Minibinder design against a DUF1801 protein from Leptospira ognonensis

The starting design was a helical minibinder of 73 residues, modelled against strands and loops of a DUF1801 domain-containing protein from Leptospira ognonensis. All structures and binding effects described here came from prediction, and none was measured in a laboratory.

Target sequence, possibly one domain of the protein: MHKQTKMDLQNPMVAEVYFNYPVAIREKLLQLRALVLLVARQTEGVGRIEEGLRWGEPSFLTTESKSGSTIRVHTVKNHPNQYAMYFNCKTDLINRFHQKYPTKLKFSGNRAILFELDEEIPLEIVKECITEALTYNLKKSKK

Starting binder sequence: SEFKKALRELLEYLEERNPDTPEDIRKDVKEFLKKKGFEKYLSERMLKRIVSAGVEAMEKGRQYFLNFIKNLQ

This is the structural model for those sequences.
Amino acid sequence: MHKQTKMDLQNPMVAEVYFNYPVAIREKLLQLRALVLLVARQTEGVGRIEEGLRWGEPSFLTTESKSGSTIRVHTVKNHPNQYAMYFNCKTDLINRFHQKYPTKLKFSGNRAILFELDEEIPLEIVKECITEALTYNLKKSKK
Amino acid sequence: SEFKKALRELLEYLEERNPDTPEDIRKDVKEFLKKKGFEKYLSERMLKRIVSAGVEAMEKGRQYFLNFIKNLQ
């Protein structure tokens, strides 16, 4: 009997998507998931994260608080040793991150922070990026 | 058929832009099809149908949009 740590995802469709990634990729994407959830718990105004799929990809939504912009995690097309955290391209988030961390993070267009499987995730920098995304609308008070 | 071909290109465009609300999908649909020269064929009824198919694709998978395209008259 395998004593494997099972993913604690409550949405079975999202759990299946994670389960179908190659093992090394899945481990890294679950690490990014843990960071998103940690930041949400530690950041006032974010509240509960709804995990779902957007365009077939694991997604983190602030549907309750409406505090932020959607974050996604997924693979990188044609790059089997990369994975990424994706942000809504209608935001200026990637431009902000590129200006703050031009050499510490890698980017793809205005959509993604890129990661390599054989490198450590720069945890504190990524947490800051997640915070910016999850609080994106708290700075944009309407009226 | 040219319209159906444009809709297949629209699906790829939406997947790249990753709009995450129905309103963002609507904006992207209008901008893309206007740029492709199909604004003349976009009644409000047709736009609502395309946007609804886009929302289903966003939430449930691209096959819903492909089925919508296949079933157009």
């Amino acid at each position: 009997m395998h004593k494997q740590t099972k993913m604690d995802l409550q949405n079975p469709m999202v759990a299946e998507v994670y389960f179908n990634y190659p093992v090394a990729i899945r481990e890294k994407l679950l690490q990014l998931r843990a960071l998103v959830l940690l930041v949400a718990r530690q950041t006032e105004g974010v509240g509960r994260i709804e995990e779902g799929l957007r365009w077939g990809e694991p997604s983190f939504l602030t549907t309750e608080s409406k505090s932020g912009s959607t974050i996604r995690v997924h693979t990188v097309k044609n790059h089997p040793n990369q994975y990424a955290m994706y942000f809504n391209c209608k935001t200026d988030l990637i431009n902000r991150f590129h200006q703050k961390y031009p050499t510490k993070l890698k980017f793809s267009g205005n959509r993604a922070i890129l990661f390599e499987l054989d490198e450590e995730i720069p945890l504190e920098i990524v947490k800051e990026c997640i915070t910016e995304a999850l609080t994106y609308n708290l700075k944009k008070s309407k009226k | 058929s040219e319209f159906k071909k444009a809709l297949r290109e629209l699906l790829e465009y939406l997947e790249e832009r990753n709009p995450d609300t129905p309103e963002d999908i609507r904006k992207d649909v209008k901008e893309f099809l206007k740029k492709k020269g199909f604004e003349k064929y976009l009644s409000e009824r047709m736009l609502k149908r395309i946007v609804s198919a886009g929302v289903e694709a966003m939430e449930k998978g691209r096959q819903y949009f492909l089925n919508f395209i296949k079933n157009l008259q």

The binder gathered around W55, a tryptophan in a target loop, touching it with L14 and E15 from helix 1, N18 and P19 from the following loop, I25 from helix 2, and A57 and M58 from helix 3. Binder N18 also hydrogen-bonded to target R72, and binder D20 to target T70 and N88. Salt bridges joined binder E16 to target R111 and binder D24 to target K90.

Each variant was compared with its parent, the best design up to that point.

1. L14V with N18D ranked lower than the starting design. Both original residues had rested on target W55, and N18 had hydrogen-bonded to target R72. Valine shortened one side chain and aspartate added a charge to the other, but the variant could not be placed reliably, so its contacts offered no explanation.

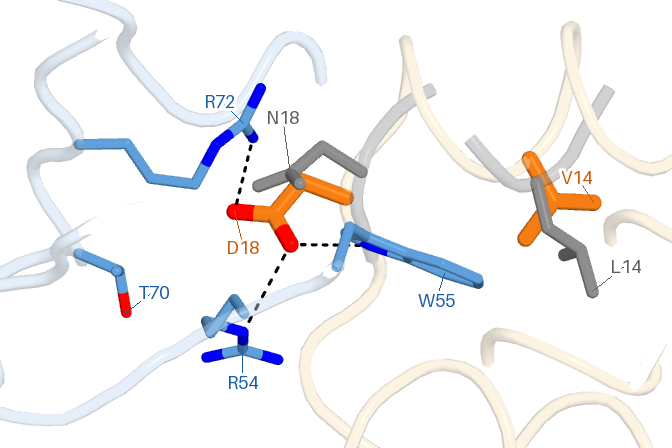
Binder mutations L14V and N18D beside target R54, W55, T70 and R72, with old side chains in gray, new ones in orange and target residues in blue. These views use one predicted model apiece and draw its polar contacts as dashes; the description keeps to bonds found in a majority of the models.

2. The predicted effect of E16D with A57L was negative. In the parent, E16 on helix 1 had paired with target R111, and A57 on helix 3 had touched target W55. No dependable pose emerged. A shorter acid might have reached the arginine poorly, or leucine might have crowded the tryptophan.

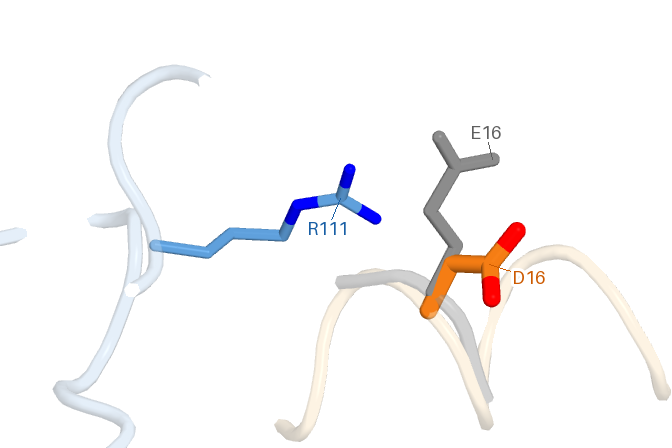
Binder E16D near target R111, with the variant laid onto the parent's pose.

3. E16D with I25Y was inferior by the score. The shortening of the acid facing target R111 came this time with a larger, aromatic residue where helix 2 had met target W55. The binder's placement was again uncertain. E16D was common to both setbacks, but its own effect was not isolated.

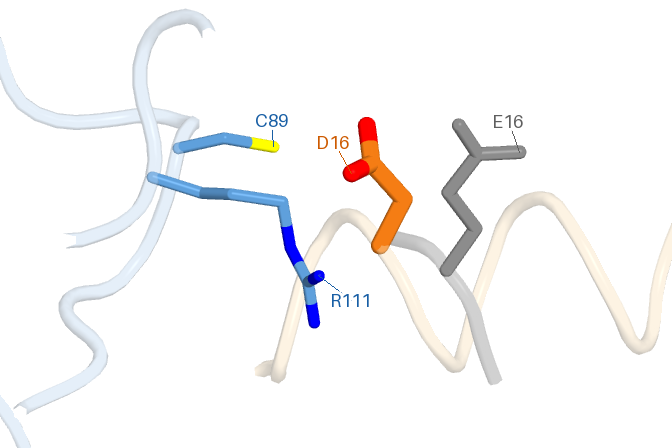
Binder E16D with target C89 and R111.

4. N18E with K27E ranked far higher and became the parent. In the binder loop, E18 stayed on target W55 and formed salt bridges with target R72 and R111, despite lying near the target's acidic E57. On helix 2, K27 had only grazed target K90, whereas E27 formed a salt bridge with it. Binder D20 and D24 gained contacts with target N88, while D20 lost its hydrogen bond to target T70 and binder A57 left W55. Better charge pairing probably drove the gain, though either mutation could have supplied most of it.

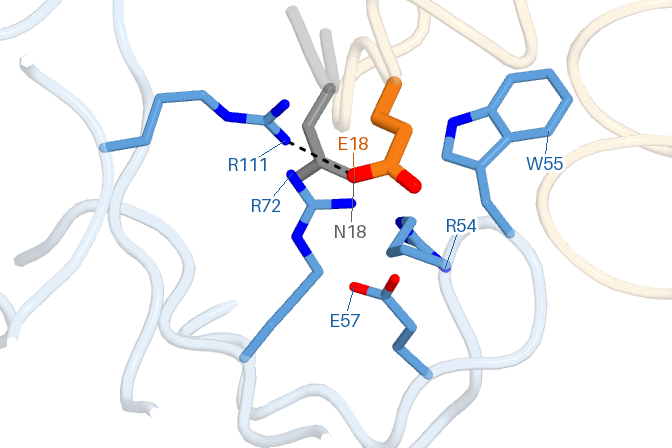
Binder N18E among target R54, W55, E57, R72 and R111.

5. With P19L and D20W in the binder loop, the modelled interface deteriorated sharply. P19 had lain against target W55 and made a backbone hydrogen bond to it; L19 bonded to target R54 instead. W20 gave up the aspartate's contacts with target R54, T70 and N88 and settled against L61, T62 and T63. The binder shifted, suggesting that the original arrangement could not accommodate this bulkier loop.

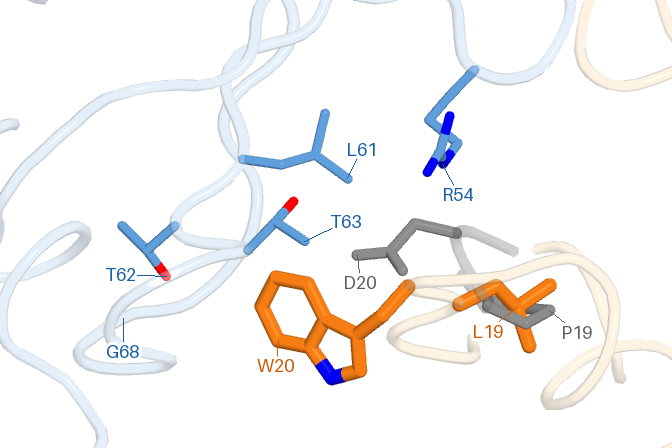
Binder P19L and D20W near target R54, L61, T62 and T63, with the parent laid onto the new pose.

6. R17K with E59R was computed to be unfavorable. On helix 1, K17 avoided the arginine's closeness to target K90 and made a backbone hydrogen bond to target R111. On helix 3, however, the salt bridge from E59 to target R54 gave way to two neighboring positive charges, which seemed the likelier cost.

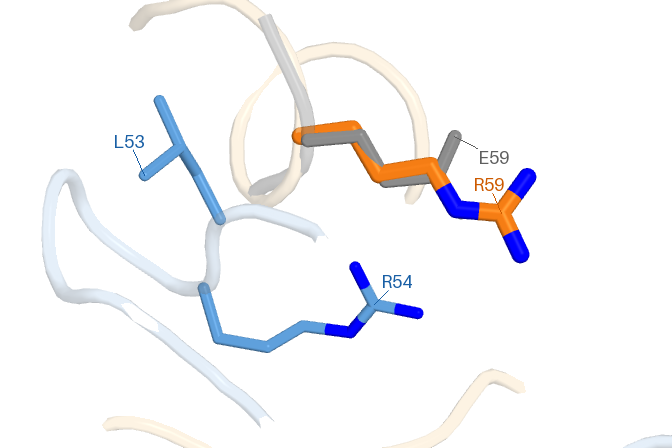
Binder E59R beside target L53 and R54.

7. E18W with M58D ranked far lower, and the prediction settled on no trustworthy pose. Tryptophan removed the loop's charge pairing with target R72 and R111. Aspartate put a short, charged group where methionine had lain along target R54 and W55. Either could plausibly have disturbed the fit.

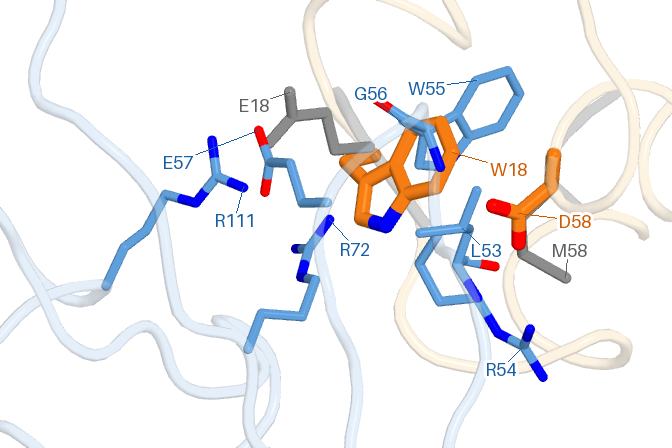
Binder E18W and M58D around target R54, W55, E57, R72 and R111, with the variant laid onto the parent's pose.

8. E15M with D24Q had a strongly negative predicted effect. M15 touched target W55 as the glutamate had. On helix 2, Q24 kept the hydrogen bond to target N88 but lost both the packing and the salt bridge with target K90. That pointed to the change at binder position 24, without clearing E15M.

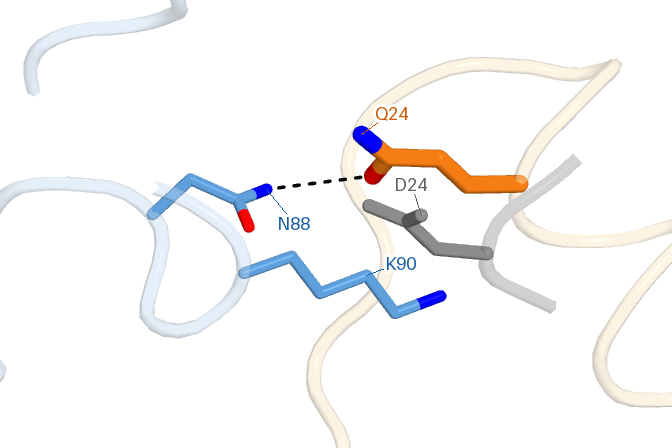
Binder D24Q with target N88 and K90.

9. M58Y with E59A was far inferior by the score. These neighbors on helix 3 had held target R54 and W55, M58 through packing and a backbone hydrogen bond, and E59 through a salt bridge to R54. A rigid ring and a missing acid may have unsettled that grip, but the pose was too uncertain to tell.

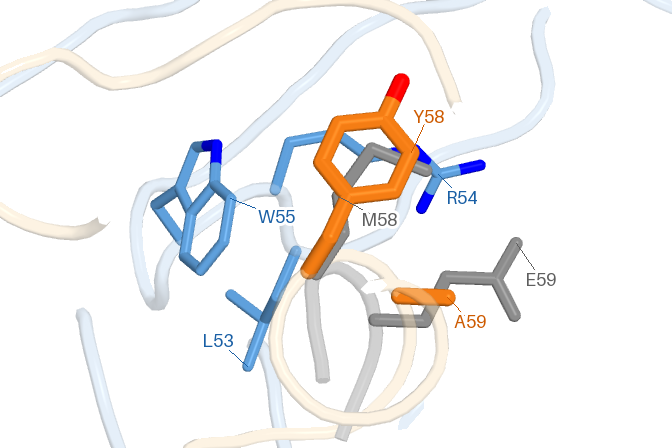
Binder M58Y and E59A beside target L53, R54 and W55.

10. D20Q with E59K was computed to be highly unfavorable. D20 had fitted among target R54, T70 and N88, and E59 had paired with R54. The variant yielded no reliable contacts to compare. Removing both acids near that arginine and adding a lysine probably made the charge match poorer.

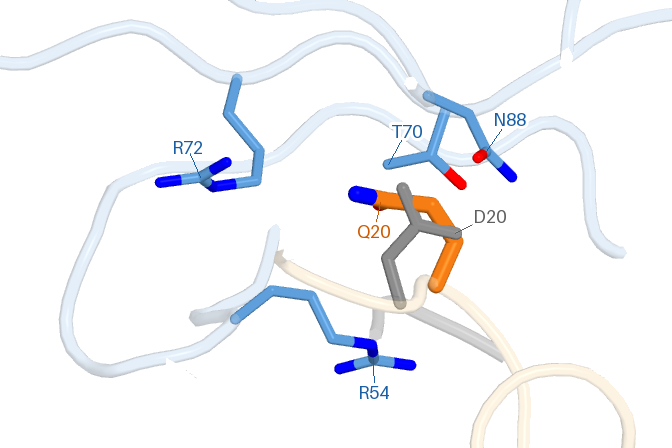
Binder D20Q among target R54, T70, R72 and N88.

11. With E18K and M58R, the modelled interface improved, and both mutations were carried forward. K18 gave up the salt bridges to target R72 and R111 and lay against target W55, E57 and R72. R58 preserved methionine's packing on target R54 and W55 and its backbone bond to W55, although it brought a positive charge close to R54. Binder D20 regained its hydrogen bond to target T70. Long, flexible side chains may have suited both sites, and lysine may have complemented E57, but the contacts did not fully explain the gain.

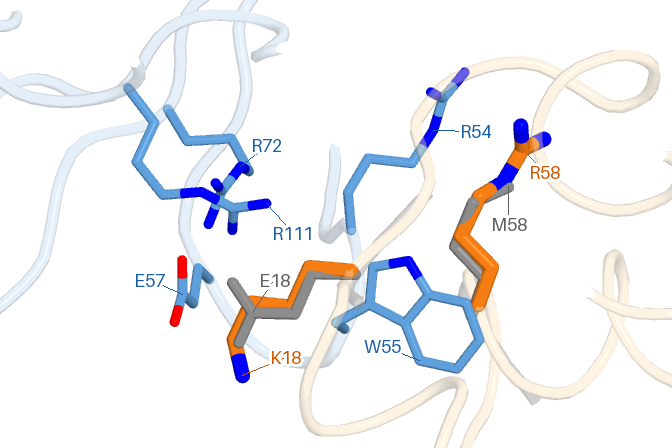
Binder E18K and M58R with target R54, W55, E57, R72 and R111.

12. R17Q with K18E ranked lower than the new parent. Q17 retained a backbone hydrogen bond to target R111 and removed a like charge near target K90. E18 recovered the salt bridges to target R72 and R111, but again placed an acid beside target E57. That repulsion may have mattered, as may the loss of R17; extra salt bridges did not ensure a better prediction.

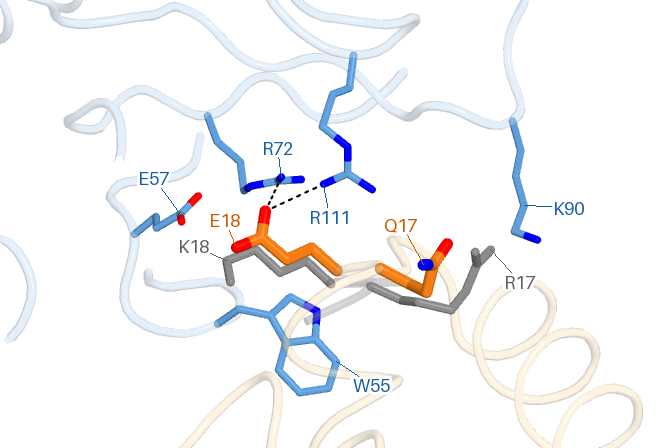
Binder R17Q and K18E with target W55, E57, R72, K90 and R111.

13. For K18A with R58Q, the predicted effect was negative. A18 still touched target W55 but no longer reached target E57 or R72. Q58 kept the packing and backbone bond of helix 3 without the positive charge beside target R54. The shortened loop residue was therefore the more visible loss, which a new salt bridge from binder E16 to target K77 apparently did not offset.

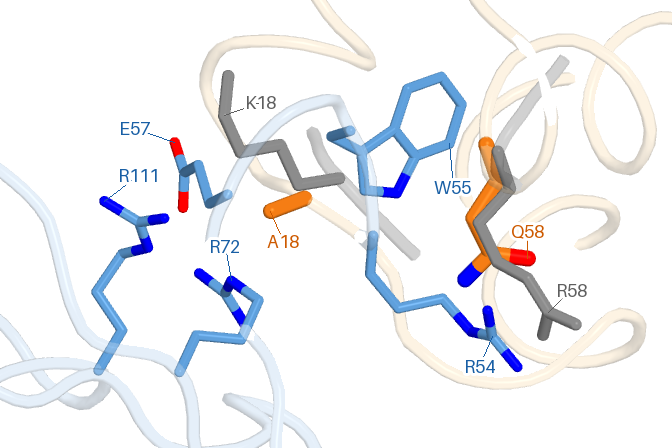
Binder K18A and R58Q near target R54, W55, E57, R72 and R111.

14. E15R with R58Y made the modelled interface deteriorate greatly. R15 remained on target W55, and Y58 kept the packing on target R54 and W55 along with the backbone bond, so the mutated sites explained little. Elsewhere, binder D20 exchanged its hydrogen bonds to target T70 and N88 for a salt bridge with target R72. The harm may thus have been indirect, through a rearranged loop.

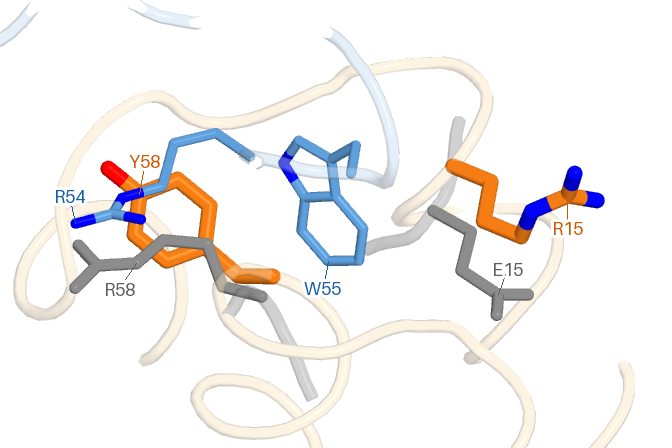
Binder E15R and R58Y beside target R54 and W55.

15. E59D with N67D was superior by the score and became the parent. E59 on helix 3 had by then been only brushing target L53, whereas the shorter D59 formed a salt bridge with target R54. Binder position 67, on helix 4, had no consistent target contact before or after. The bridge was the likelier benefit, perhaps balancing the charge of binder R58, although a contribution from N67D could not be excluded.

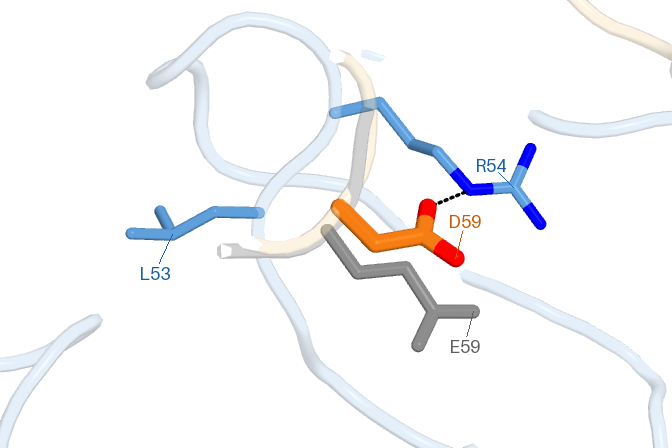
Binder E59D next to target L53 and R54.

16. L14I with D20N ranked far lower. I14 kept helix 1 in contact with target W55. D20 had made a salt bridge with target R54 and hydrogen bonds to target T70 and N88, while N20 merely rested against N88. Binder D24 also lost its hydrogen bond to N88, though it gained a salt bridge with target K90. Since asparagine is close to aspartate in size, the loss of the carboxylate was a plausible cause.

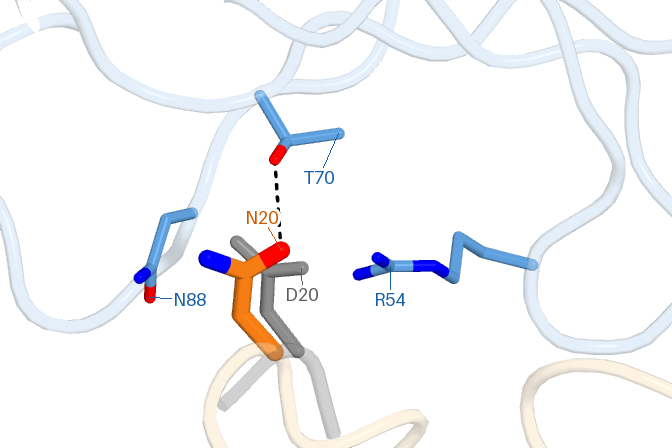
Binder D20N with target R54, T70 and N88.

17. K18R with D20N was computed to be strongly unfavorable. R18 kept the packing and the salt bridge to target E57 that K18 made in this parent, but its charge came close to target R72 and R111. N20 held the hydrogen bond to target T70 while losing the one to N88 and the salt bridge with R54. Both the added repulsion and the missing acid could have contributed.

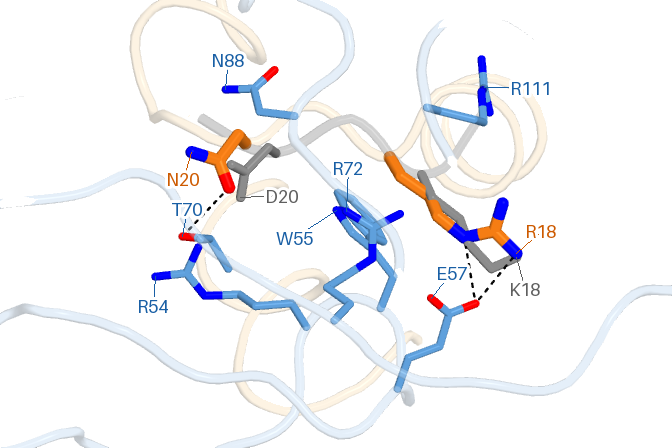
Binder K18R and D20N among target R54, E57, T70, R72, N88 and R111.

The best design was variant 15, which differed from the start by N18K, K27E, M58R, E59D and N67D. It ranked far higher than the starting design, and its interface was predicted with confidence.

Final binder sequence: SEFKKALRELLEYLEERKPDTPEDIREDVKEFLKKKGFEKYLSERMLKRIVSAGVEARDKGRQYFLDFIKNLQ

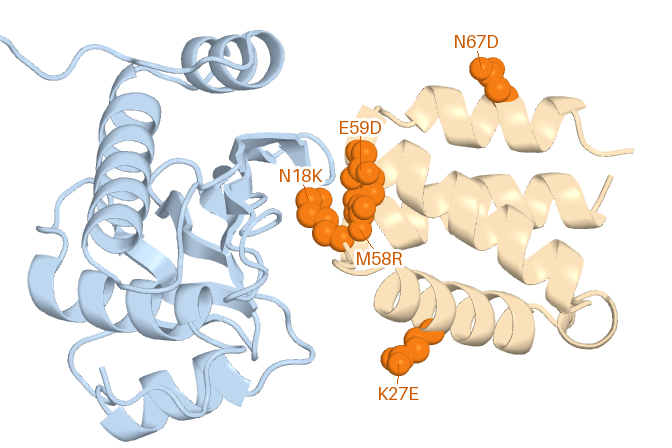
The whole final complex, with the target in pale blue, the binder in pale orange and side chains that differ from the start as orange spheres.

The predictions favored a binder that enclosed target W55 and matched the charges around it. Binder L14, E15, K18, P19 and R58 formed the enclosure, with backbone hydrogen bonds from positions 19 and 58. Long, flexible side chains appeared to suit positions 18 and 58, and the best pair was a lysine reaching target E57 with an arginine lying along target R54 and W55.

Around that center, the favored designs carried acids: binder D20 for target R54, T70 and N88, binder D24 and E27 toward target K90, and binder D59 for target R54. Aspartate at position 20 had the most consistent support, since every variant that replaced it ranked far lower.

The predictions argued against neutralizing or reversing the acids at binder positions 20, 24 and 59, and against aromatic residues at 18, 20, 25 or 58, however inviting the target's tryptophan might look. Because mutations always came in pairs, each preference for a single position remained an inference.